# Design review: a nanobody against a Nocardia DUF4878 protein

The surface covered by this nanobody (VHH) was a patchwork of helices, loops and strand on a DUF4878 domain-containing protein from Nocardia, with hydrophobic side chains lying among polar and charged ones. Every structure here was modeled rather than measured, so each effect on binding should be read as a prediction.

Target sequence, possibly one domain of the protein: MNRTNRALHALVTVSLPVLVLSGCGGTDAEAGKAGEPTESALRAEATKMTDALADHDYAAAYRFRSARCKLTLNEDDYVASMAQLYDGRDLKSKPARITVTTSGSTGTVTVEHSDARAGQDDTKPKTWTFIDGQWRFDNC

Starting nanobody: EVQLVESGGGLVQTGDSLRLSCAASGSIFSVLAMAWFRQAPGKQRELVARVRNGGSTEYADFAKVRFTISRDTAKQTVYLQMSSLRPEDTAVYYCAVLTPFYAYWGQGTQVTVSS

Backbone model:
Amino acid sequence: MNRTNRALHALVTVSLPVLVLSGCGGTDAEAGKAGEPTESALRAEATKMTDALADHDYAAAYRFRSARCKLTLNEDDYVASMAQLYDGRDLKSKPARITVTTSGSTGTVTVEHSDARAGQDDTKPKTWTFIDGQWRFDNC
Amino acid sequence: EVQLVESGGGLVQTGDSLRLSCAASGSIFSVLAMAWFRQAPGKQRELVARVRNGGSTEYADFAKVRFTISRDTAKQTVYLQMSSLRPEDTAVYYCAVLTPFYAYWGQGTQVTVSS
């Protein structure tokens, strides 16, 4: 919950992009809504991490890891390792299939790619945990 | 199924040496490092040492002088040579194989150092 005094002036956000003014009624997909451990929120976060990996933006992907998982593997080692796994792959021509389930503040995510190197992937379900209002990759 | 089996623990006296071994069975994708962690009763699990896939090593401060990590990549085996053991080294020692997505853990081997 960081305060950013200047962002409020720069954003012309009289109707802030998504979150702030929406008293959304009904059963709309609230994918990505912070503060609630929903399946749609988990799918949104897992999709963002998967997209970052597909873009080879491994520093961005690292930020989805829980604090606990960051202790096991620092950012430099993570980035180097992900580069070995993902560099040279075309993961954008066909979207990954992402399967999510949740139980309270715990979720599991499976990501399946379909490129030529997909057979090398570890496709076992990965644990995510809802921590401080946000889903985090917590499989470590 | 991946399994890690530690061995070499036991009861020793202050100043003694021990060599821990850990063998991983099964296929493990994308190994980043093999490592030893330890946990004393009522404390958090802490890194002792790791050896990365490229051969570089990292040690906790308490281990830098007295402990040496090594590996046999062909056998998927990691070793921890511990010397000049002290009572504060008493803990369950866990072998780990670290990947970007999982840490695989052994069941642990007890090391007890009497004064």

Numbering runs sequentially along each chain and follows no antibody scheme. At the start, the binder's L32 in CDR1 rested against the target's L73 and S81. In CDR2, R50 hydrogen-bonded to the backbone of target T72, and R52 formed a salt bridge with target D77. CDR3 supplied the rest, with L98 against the target's T72, P100 against L85, F101 against M82 and K126, Y102 against D122, K124, K126 and N139, and A103 against C140. The F101 backbone also hydrogen-bonded to target N139.

Each round mutated the parent, meaning the best design up to that point, and was compared with it.

## Round 1: R50Y/F101M

In our computational screen, R50Y/F101M was predicted to weaken binding, and the parent was kept. The variant had no reliable placement on the target. Tyrosine at binder position 50 might not reproduce arginine's hydrogen bond to the target's T72 backbone, and methionine at 101 replaced a rigid ring beside the target's M82 and K126 with a flexible chain. Either could have caused the loss.

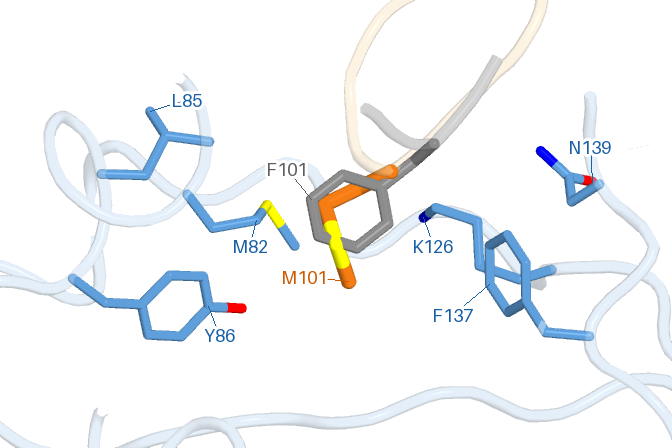
F101M is shown with the old side chain in gray, the new one in orange, and target residues including M82, K126 and N139 in blue. Each close-up shows one of several predicted models, with close polar atoms joined by dashes; the discussion ignores those that don't recur across predictions.

## Round 2: S30D

Modeled binding of the S30D variant came out roughly level with the parent, which stayed in place. The binder's S30, in CDR1, had made no consistent contact with the target. The aspartate variant could not be positioned with confidence, so the tie said little about how a negative charge would sit there.

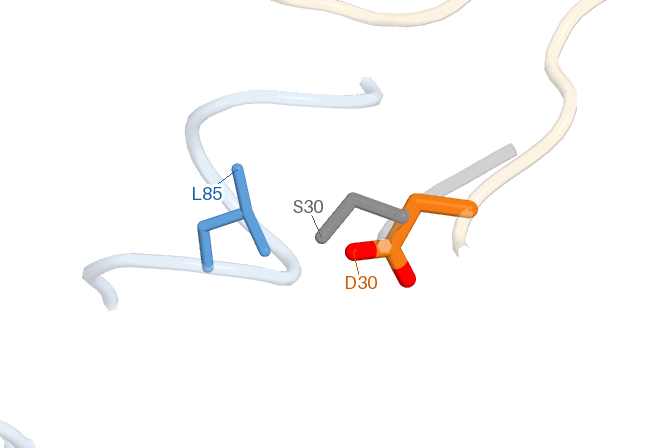
S30D is shown with target residue L85.

## Round 3: S30W

Built from the same parent, S30W was predicted to be neither appreciably stronger nor weaker, and it was set aside. Tryptophan reached the target's L85, which serine had not. The added hydrophobic contact brought no clear benefit, perhaps because it lay at the rim of the interface.

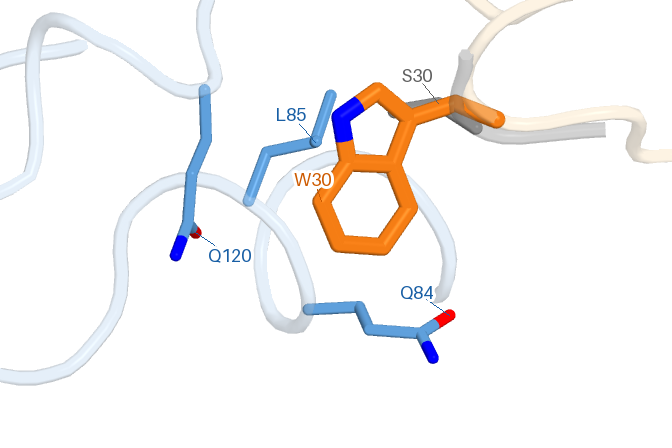
S30W is shown with target residues Q84, L85 and Q120.

## Round 4: Y104F

The screen predicted that Y104F would leave binding about the same, so the tyrosine stayed. Neither side chain at this CDR3 position held a lasting contact with the target. The hydroxyl group that was removed apparently had little role in the interface.

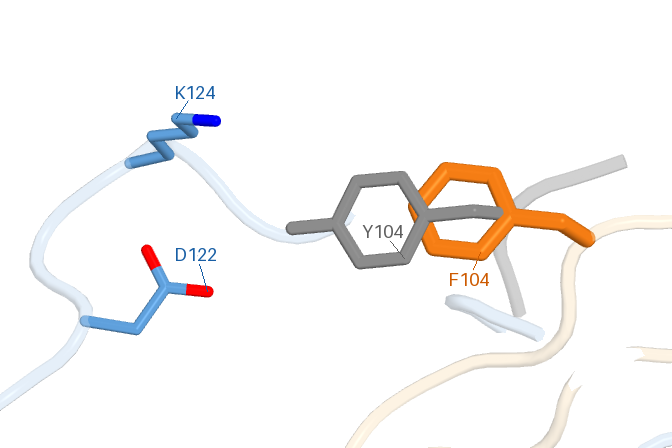
Y104F is shown with target residues D122 and K124.

## Round 5: L98F/F101L

For L98F/F101L, the computed result was a loss of binding relative to the parent, and both mutations were dropped. The model gave no trustworthy complex. Phenylalanine at binder position 98 may have been too bulky beside the target's T72, while leucine at 101 offered less surface to the target's M82 and K126. Their effects could not be separated.

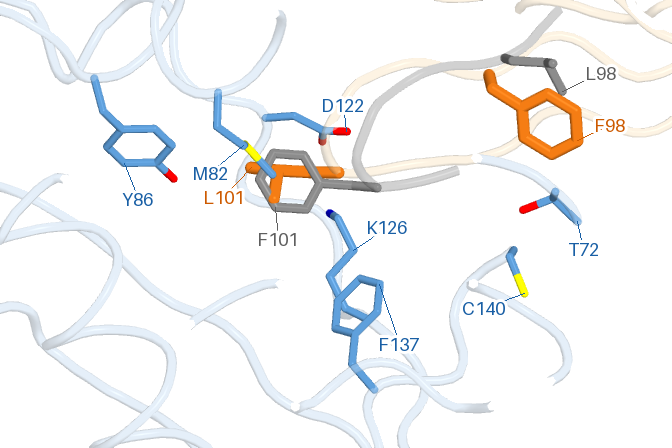
L98F/F101L is shown with target residues including T72, M82 and K126.

## Round 6: R52K/Y102L

R52K/Y102L was predicted to be a weaker binder than its parent and went no further. Its position on the target was again uncertain. Lysine kept the positive charge that had paired with the target's D77, though with a different reach and geometry. Leucine put a wholly nonpolar side chain where tyrosine had met the target's D122, K124, K126 and N139. Both were plausible liabilities, and neither was tested alone here.

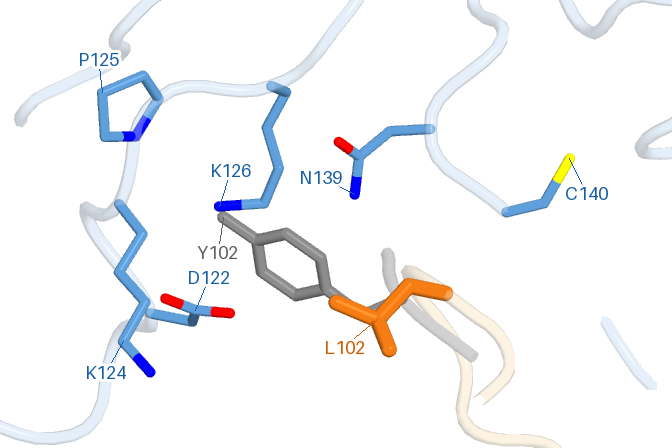
Y102L is shown with target residues including D122, K124, K126 and N139.

## Round 7: L32I

In the screen, L32I was predicted to strengthen binding, and it became the new parent. Isoleucine lay against the target's L73 and S81, just as leucine had, so the contacts alone did not explain the gain. The two side chains are equal in size, and branching closer to the backbone may have fitted this surface better or steadied CDR1.

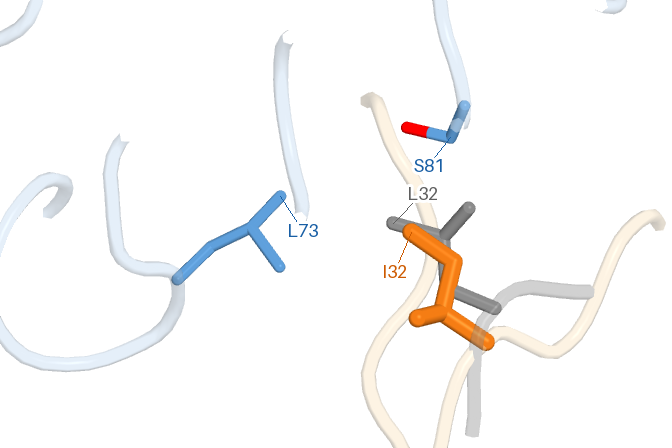
L32I is shown with target residues L73 and S81.

## Round 8: Y102D

Predicted binding of the Y102D variant showed a large gain over the parent, and the mutation was carried forward. In the L32I parent, the binder's Y102 had rested only on the target's N139. Aspartate hydrogen-bonded to that residue and formed a salt bridge with K126 on a target strand.

The new carboxylate also lay close to the target's D122, a like charge. The favorable polar interactions apparently outweighed any repulsion, suggesting that this spot suited a short acidic side chain better than a large ring.

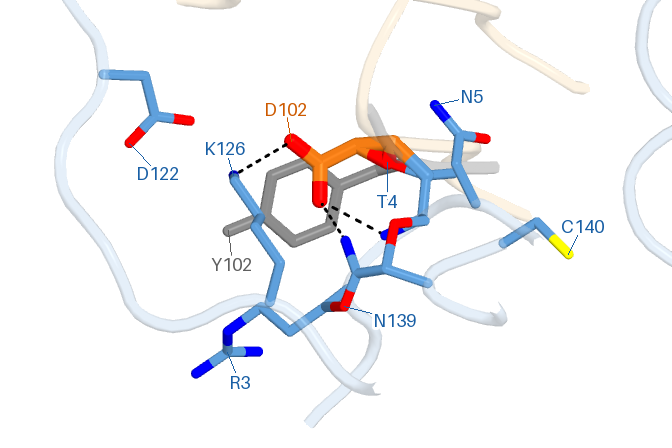
Y102D is shown with target residues including D122, K126 and N139.

## Round 9: L98V

Made on that new parent, L98V was predicted to be the stronger binder and took its place. The binder's L98 had only grazed the target's T72, whereas valine sat against both T72 and L73. Framework residue F37 also gained contact with the target's L71, while the binder's P100 lost a backbone hydrogen bond to target R65. A shorter side chain making more contact suggested that removing bulk had let the two surfaces settle closer together.

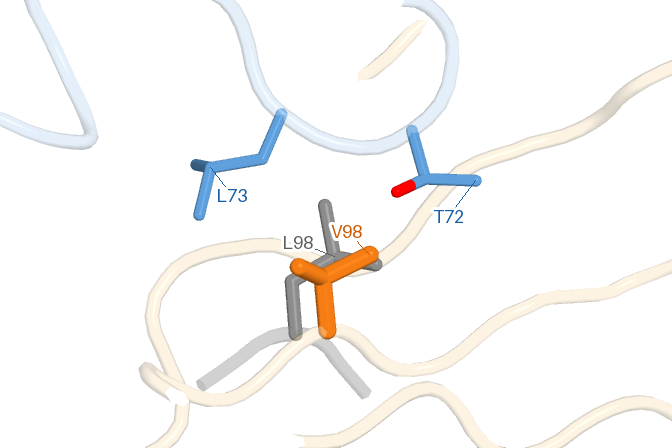
L98V is shown with target residues T72 and L73.

## Round 10: I28T/R52N

The screen predicted stronger binding for I28T/R52N, and both mutations entered the parent. Binder position 28, in CDR1, had no stable target contact as either isoleucine or threonine. At 52, asparagine stayed against the target's D77 and replaced the salt bridge with a hydrogen bond. The binder's R50 exchanged its hydrogen bond to the target's T72 backbone for packing against that residue, and the binder's F101 gained contact with target L85.

Position 52 was the more direct link to the interface, but the gain belonged to the pair, since neither mutation was made alone.

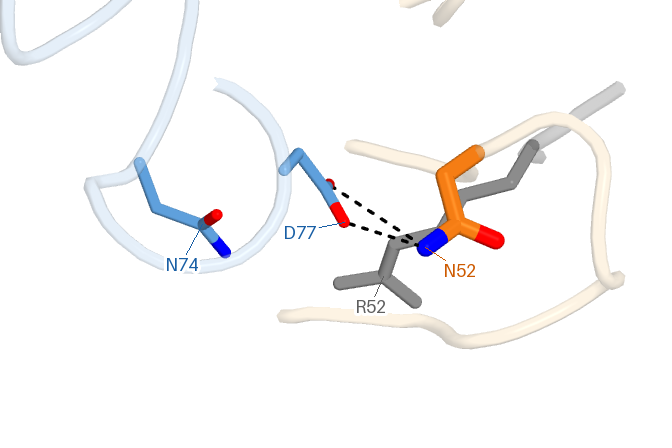
R52N is shown with target residues N74 and D77.

## Round 11: R50M/V98H

For R50M/V98H, the modeled result was a large loss relative to the parent, which was retained. No dependable binding arrangement emerged. Methionine's side chain could not supply the hydrogen bond that the binder's R50 now made to the target's L71 backbone. Histidine put a larger, polar ring where valine had fitted against the target's T72 and L73. Both changes faced the same short stretch of the target, and either may have disrupted it.

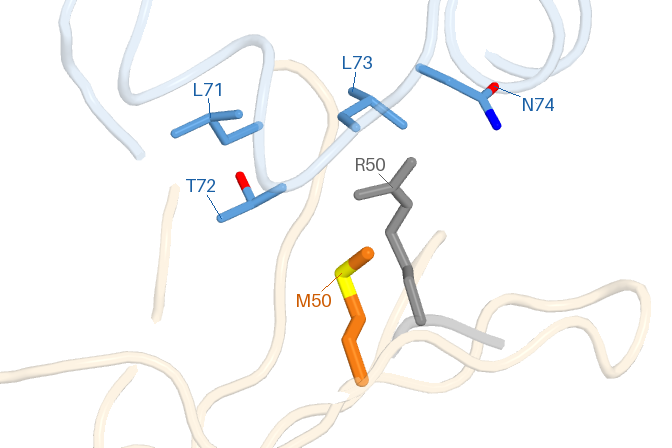
R50M is shown with target residues L71, T72, L73 and N74.

## Round 12: E58D

The E58D variant was predicted to bind about as well as its parent and was not adopted. At this CDR2 position, aspartate kept the hydrogen bond that glutamate had made to the target's N74, although the binder's R50 no longer packed against target T72. The loop residue N74 seemed to accept an acidic partner of either length.

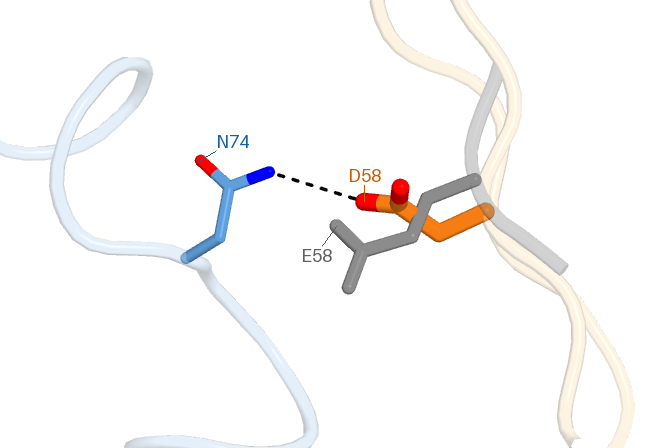
E58D is shown with target residue N74.

## Round 13: N52K

In the screen, N52K was predicted to weaken binding, so asparagine stayed. Lysine restored a salt bridge with the target's D77 in place of the hydrogen bond. The binder's R50 went back from packing on target T72 to bonding with its backbone, and the binder's F101 left the target's L85 and touched its L53.

This largely reversed the rearrangement seen in round 10. A long basic side chain at 52 may have favored a poorer overall fit, for which the charge pair did not compensate.

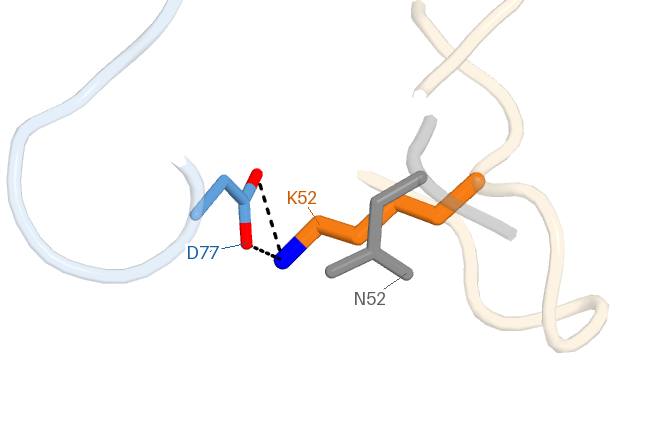
N52K is shown with target residue D77.

## Round 14: I32N

Computed binding of I32N fell far below that of the parent, and the mutation was rejected. Asparagine did not maintain isoleucine's contacts with the target's L73 and S81. The binder's P100 moved from the target's L85 to L73 and Y78 and regained its backbone hydrogen bond to target R65. The binder's F37 and F101 lost contact with the target's L71 and K126, respectively. Because asparagine is fairly close to isoleucine in size, the loss most likely reflected a need for hydrophobic packing at 32.

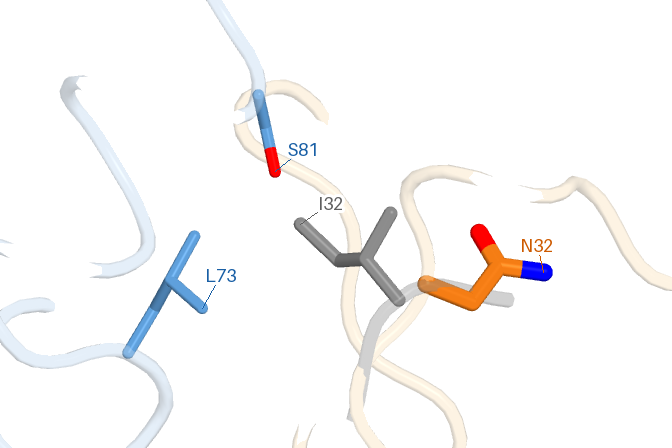
I32N is shown with target residues L73 and S81.

## Round 15: A103L

Built from the unchanged parent, A103L was predicted to be much the weaker binder and was discarded. Leucine kept alanine's contact with the target's C140 and also reached its T72, and the binder's R50 regained the hydrogen bond to the T72 backbone. However, three binder residues lost target partners: F37 lost L71, V98 lost T72, and F101 lost M82. The larger side chain probably acted as a wedge, gaining contact for itself while holding its neighbors away.

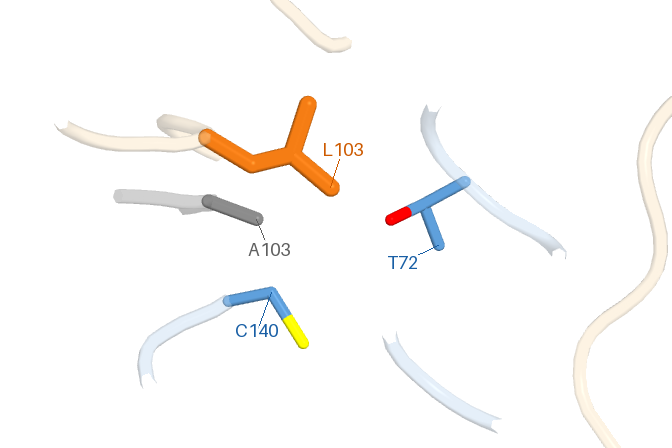
A103L is shown with target residues T72 and C140.

## Round 16: F101S

The screen predicted that F101S would weaken binding sharply, and phenylalanine was kept. In the parent, its ring lay among the target's M82, L85, Y86, K126 and F137, a largely hydrophobic pocket between helix and strand. Serine retained only the K126 contact and the backbone hydrogen bond to target N139.

The binder's F37 also lost the target's L71 and T72, and its V98 lost L73. New contacts from binder S30, I32 and R50 to target L85, S81 and T72, respectively, did not make up the difference. This single mutation gave the clearest evidence that the ring served as an anchor.

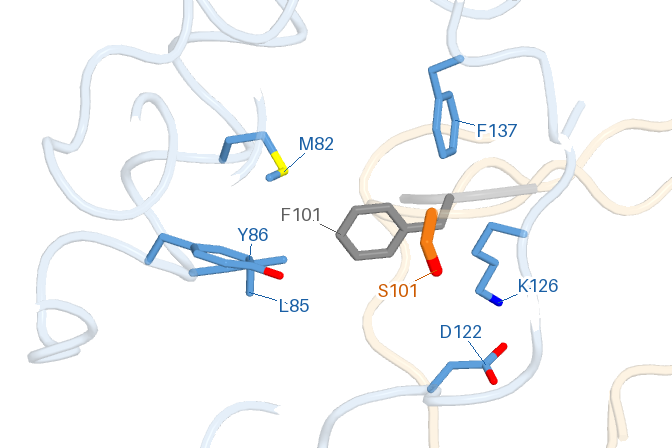
F101S is shown with target residues including M82, L85, Y86, K126 and F137.

## Round 17: P100D/F101L

For P100D/F101L, the predicted result was a large loss relative to the parent, and neither mutation was kept. The nanobody adopted a different pose. Where the binder's P100 had rested on the target's L85, aspartate formed a salt bridge with target K124 and a backbone hydrogen bond to N139. Leucine at 101 was out of the pocket and only brushed the target's N139 and C140. Losing proline's rigidity, losing the aromatic ring, or both may have dislodged CDR3.

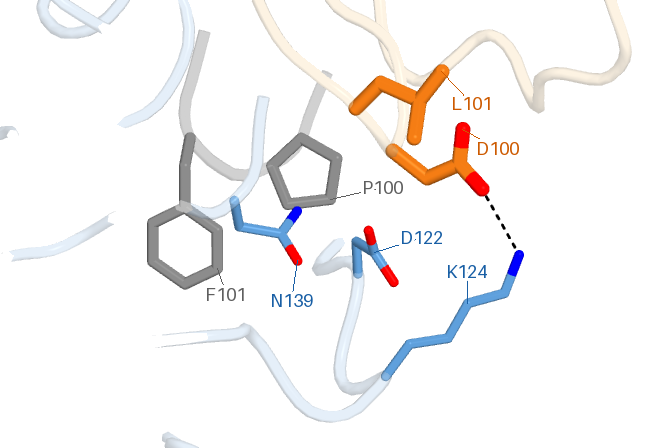
P100D/F101L is shown with the old binder laid onto the new pose, beside target residues D122, K124 and N139.

## The resulting design

The best design overall was the parent established in round 10, carrying I28T/L32I/R52N/L98V/Y102D. It was predicted to bind far better than the starting nanobody, and its interface was modeled with confidence.

Final nanobody: EVQLVESGGGLVQTGDSLRLSCAASGSTFSVIAMAWFRQAPGKQRELVARVNNGGSTEYADFAKVRFTISRDTAKQTVYLQMSSLRPEDTAVYYCAVVTPFDAYWGQGTQVTVSS

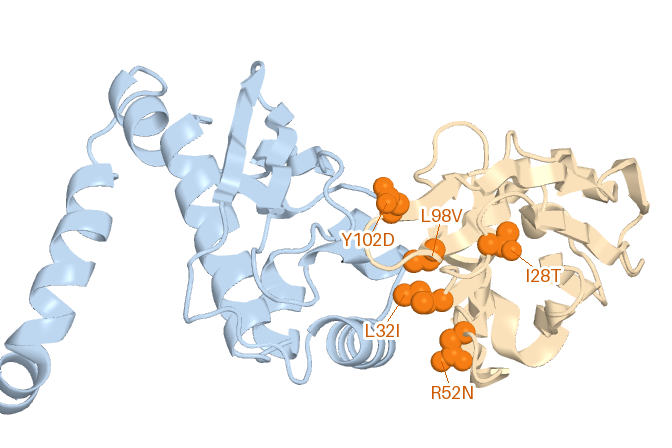
The whole final complex is shown with the target in pale blue, the binder in pale orange, and side chains that differ from the start as orange spheres.

## What this target wants from a binder

The predictions favored an aromatic anchor next to an acidic residue in CDR3. The binder's F101 filled the pocket formed by the target's M82, L85, Y86, K126 and F137, while D102 paired with the target's K126 and N139. Every variant lacking F101 was predicted to bind worse, though only serine was tried alone.

Around that anchor, the models preferred compact hydrophobic side chains: I32 against the target's L73 and S81, V98 against T72 and L73, and A103 against C140. These appeared to leave room for framework residues F37 and W105, which met the target at L71 and T72. In CDR2, they favored asparagine over lysine at 52, facing the target's D77, and accepted either acid at 58, facing N74. The binder's R50 and P100 seemed worth keeping, although both were changed only in double mutants. The substitutions tried at 30 and 104 offered no predicted gain.

The predictions argued against a polar residue at 32, added bulk at 103, a small side chain at 101 and, less certainly, a ring at 98. An added salt bridge or contact was not enough to improve predicted binding when it came at the expense of the surrounding hydrophobic fit.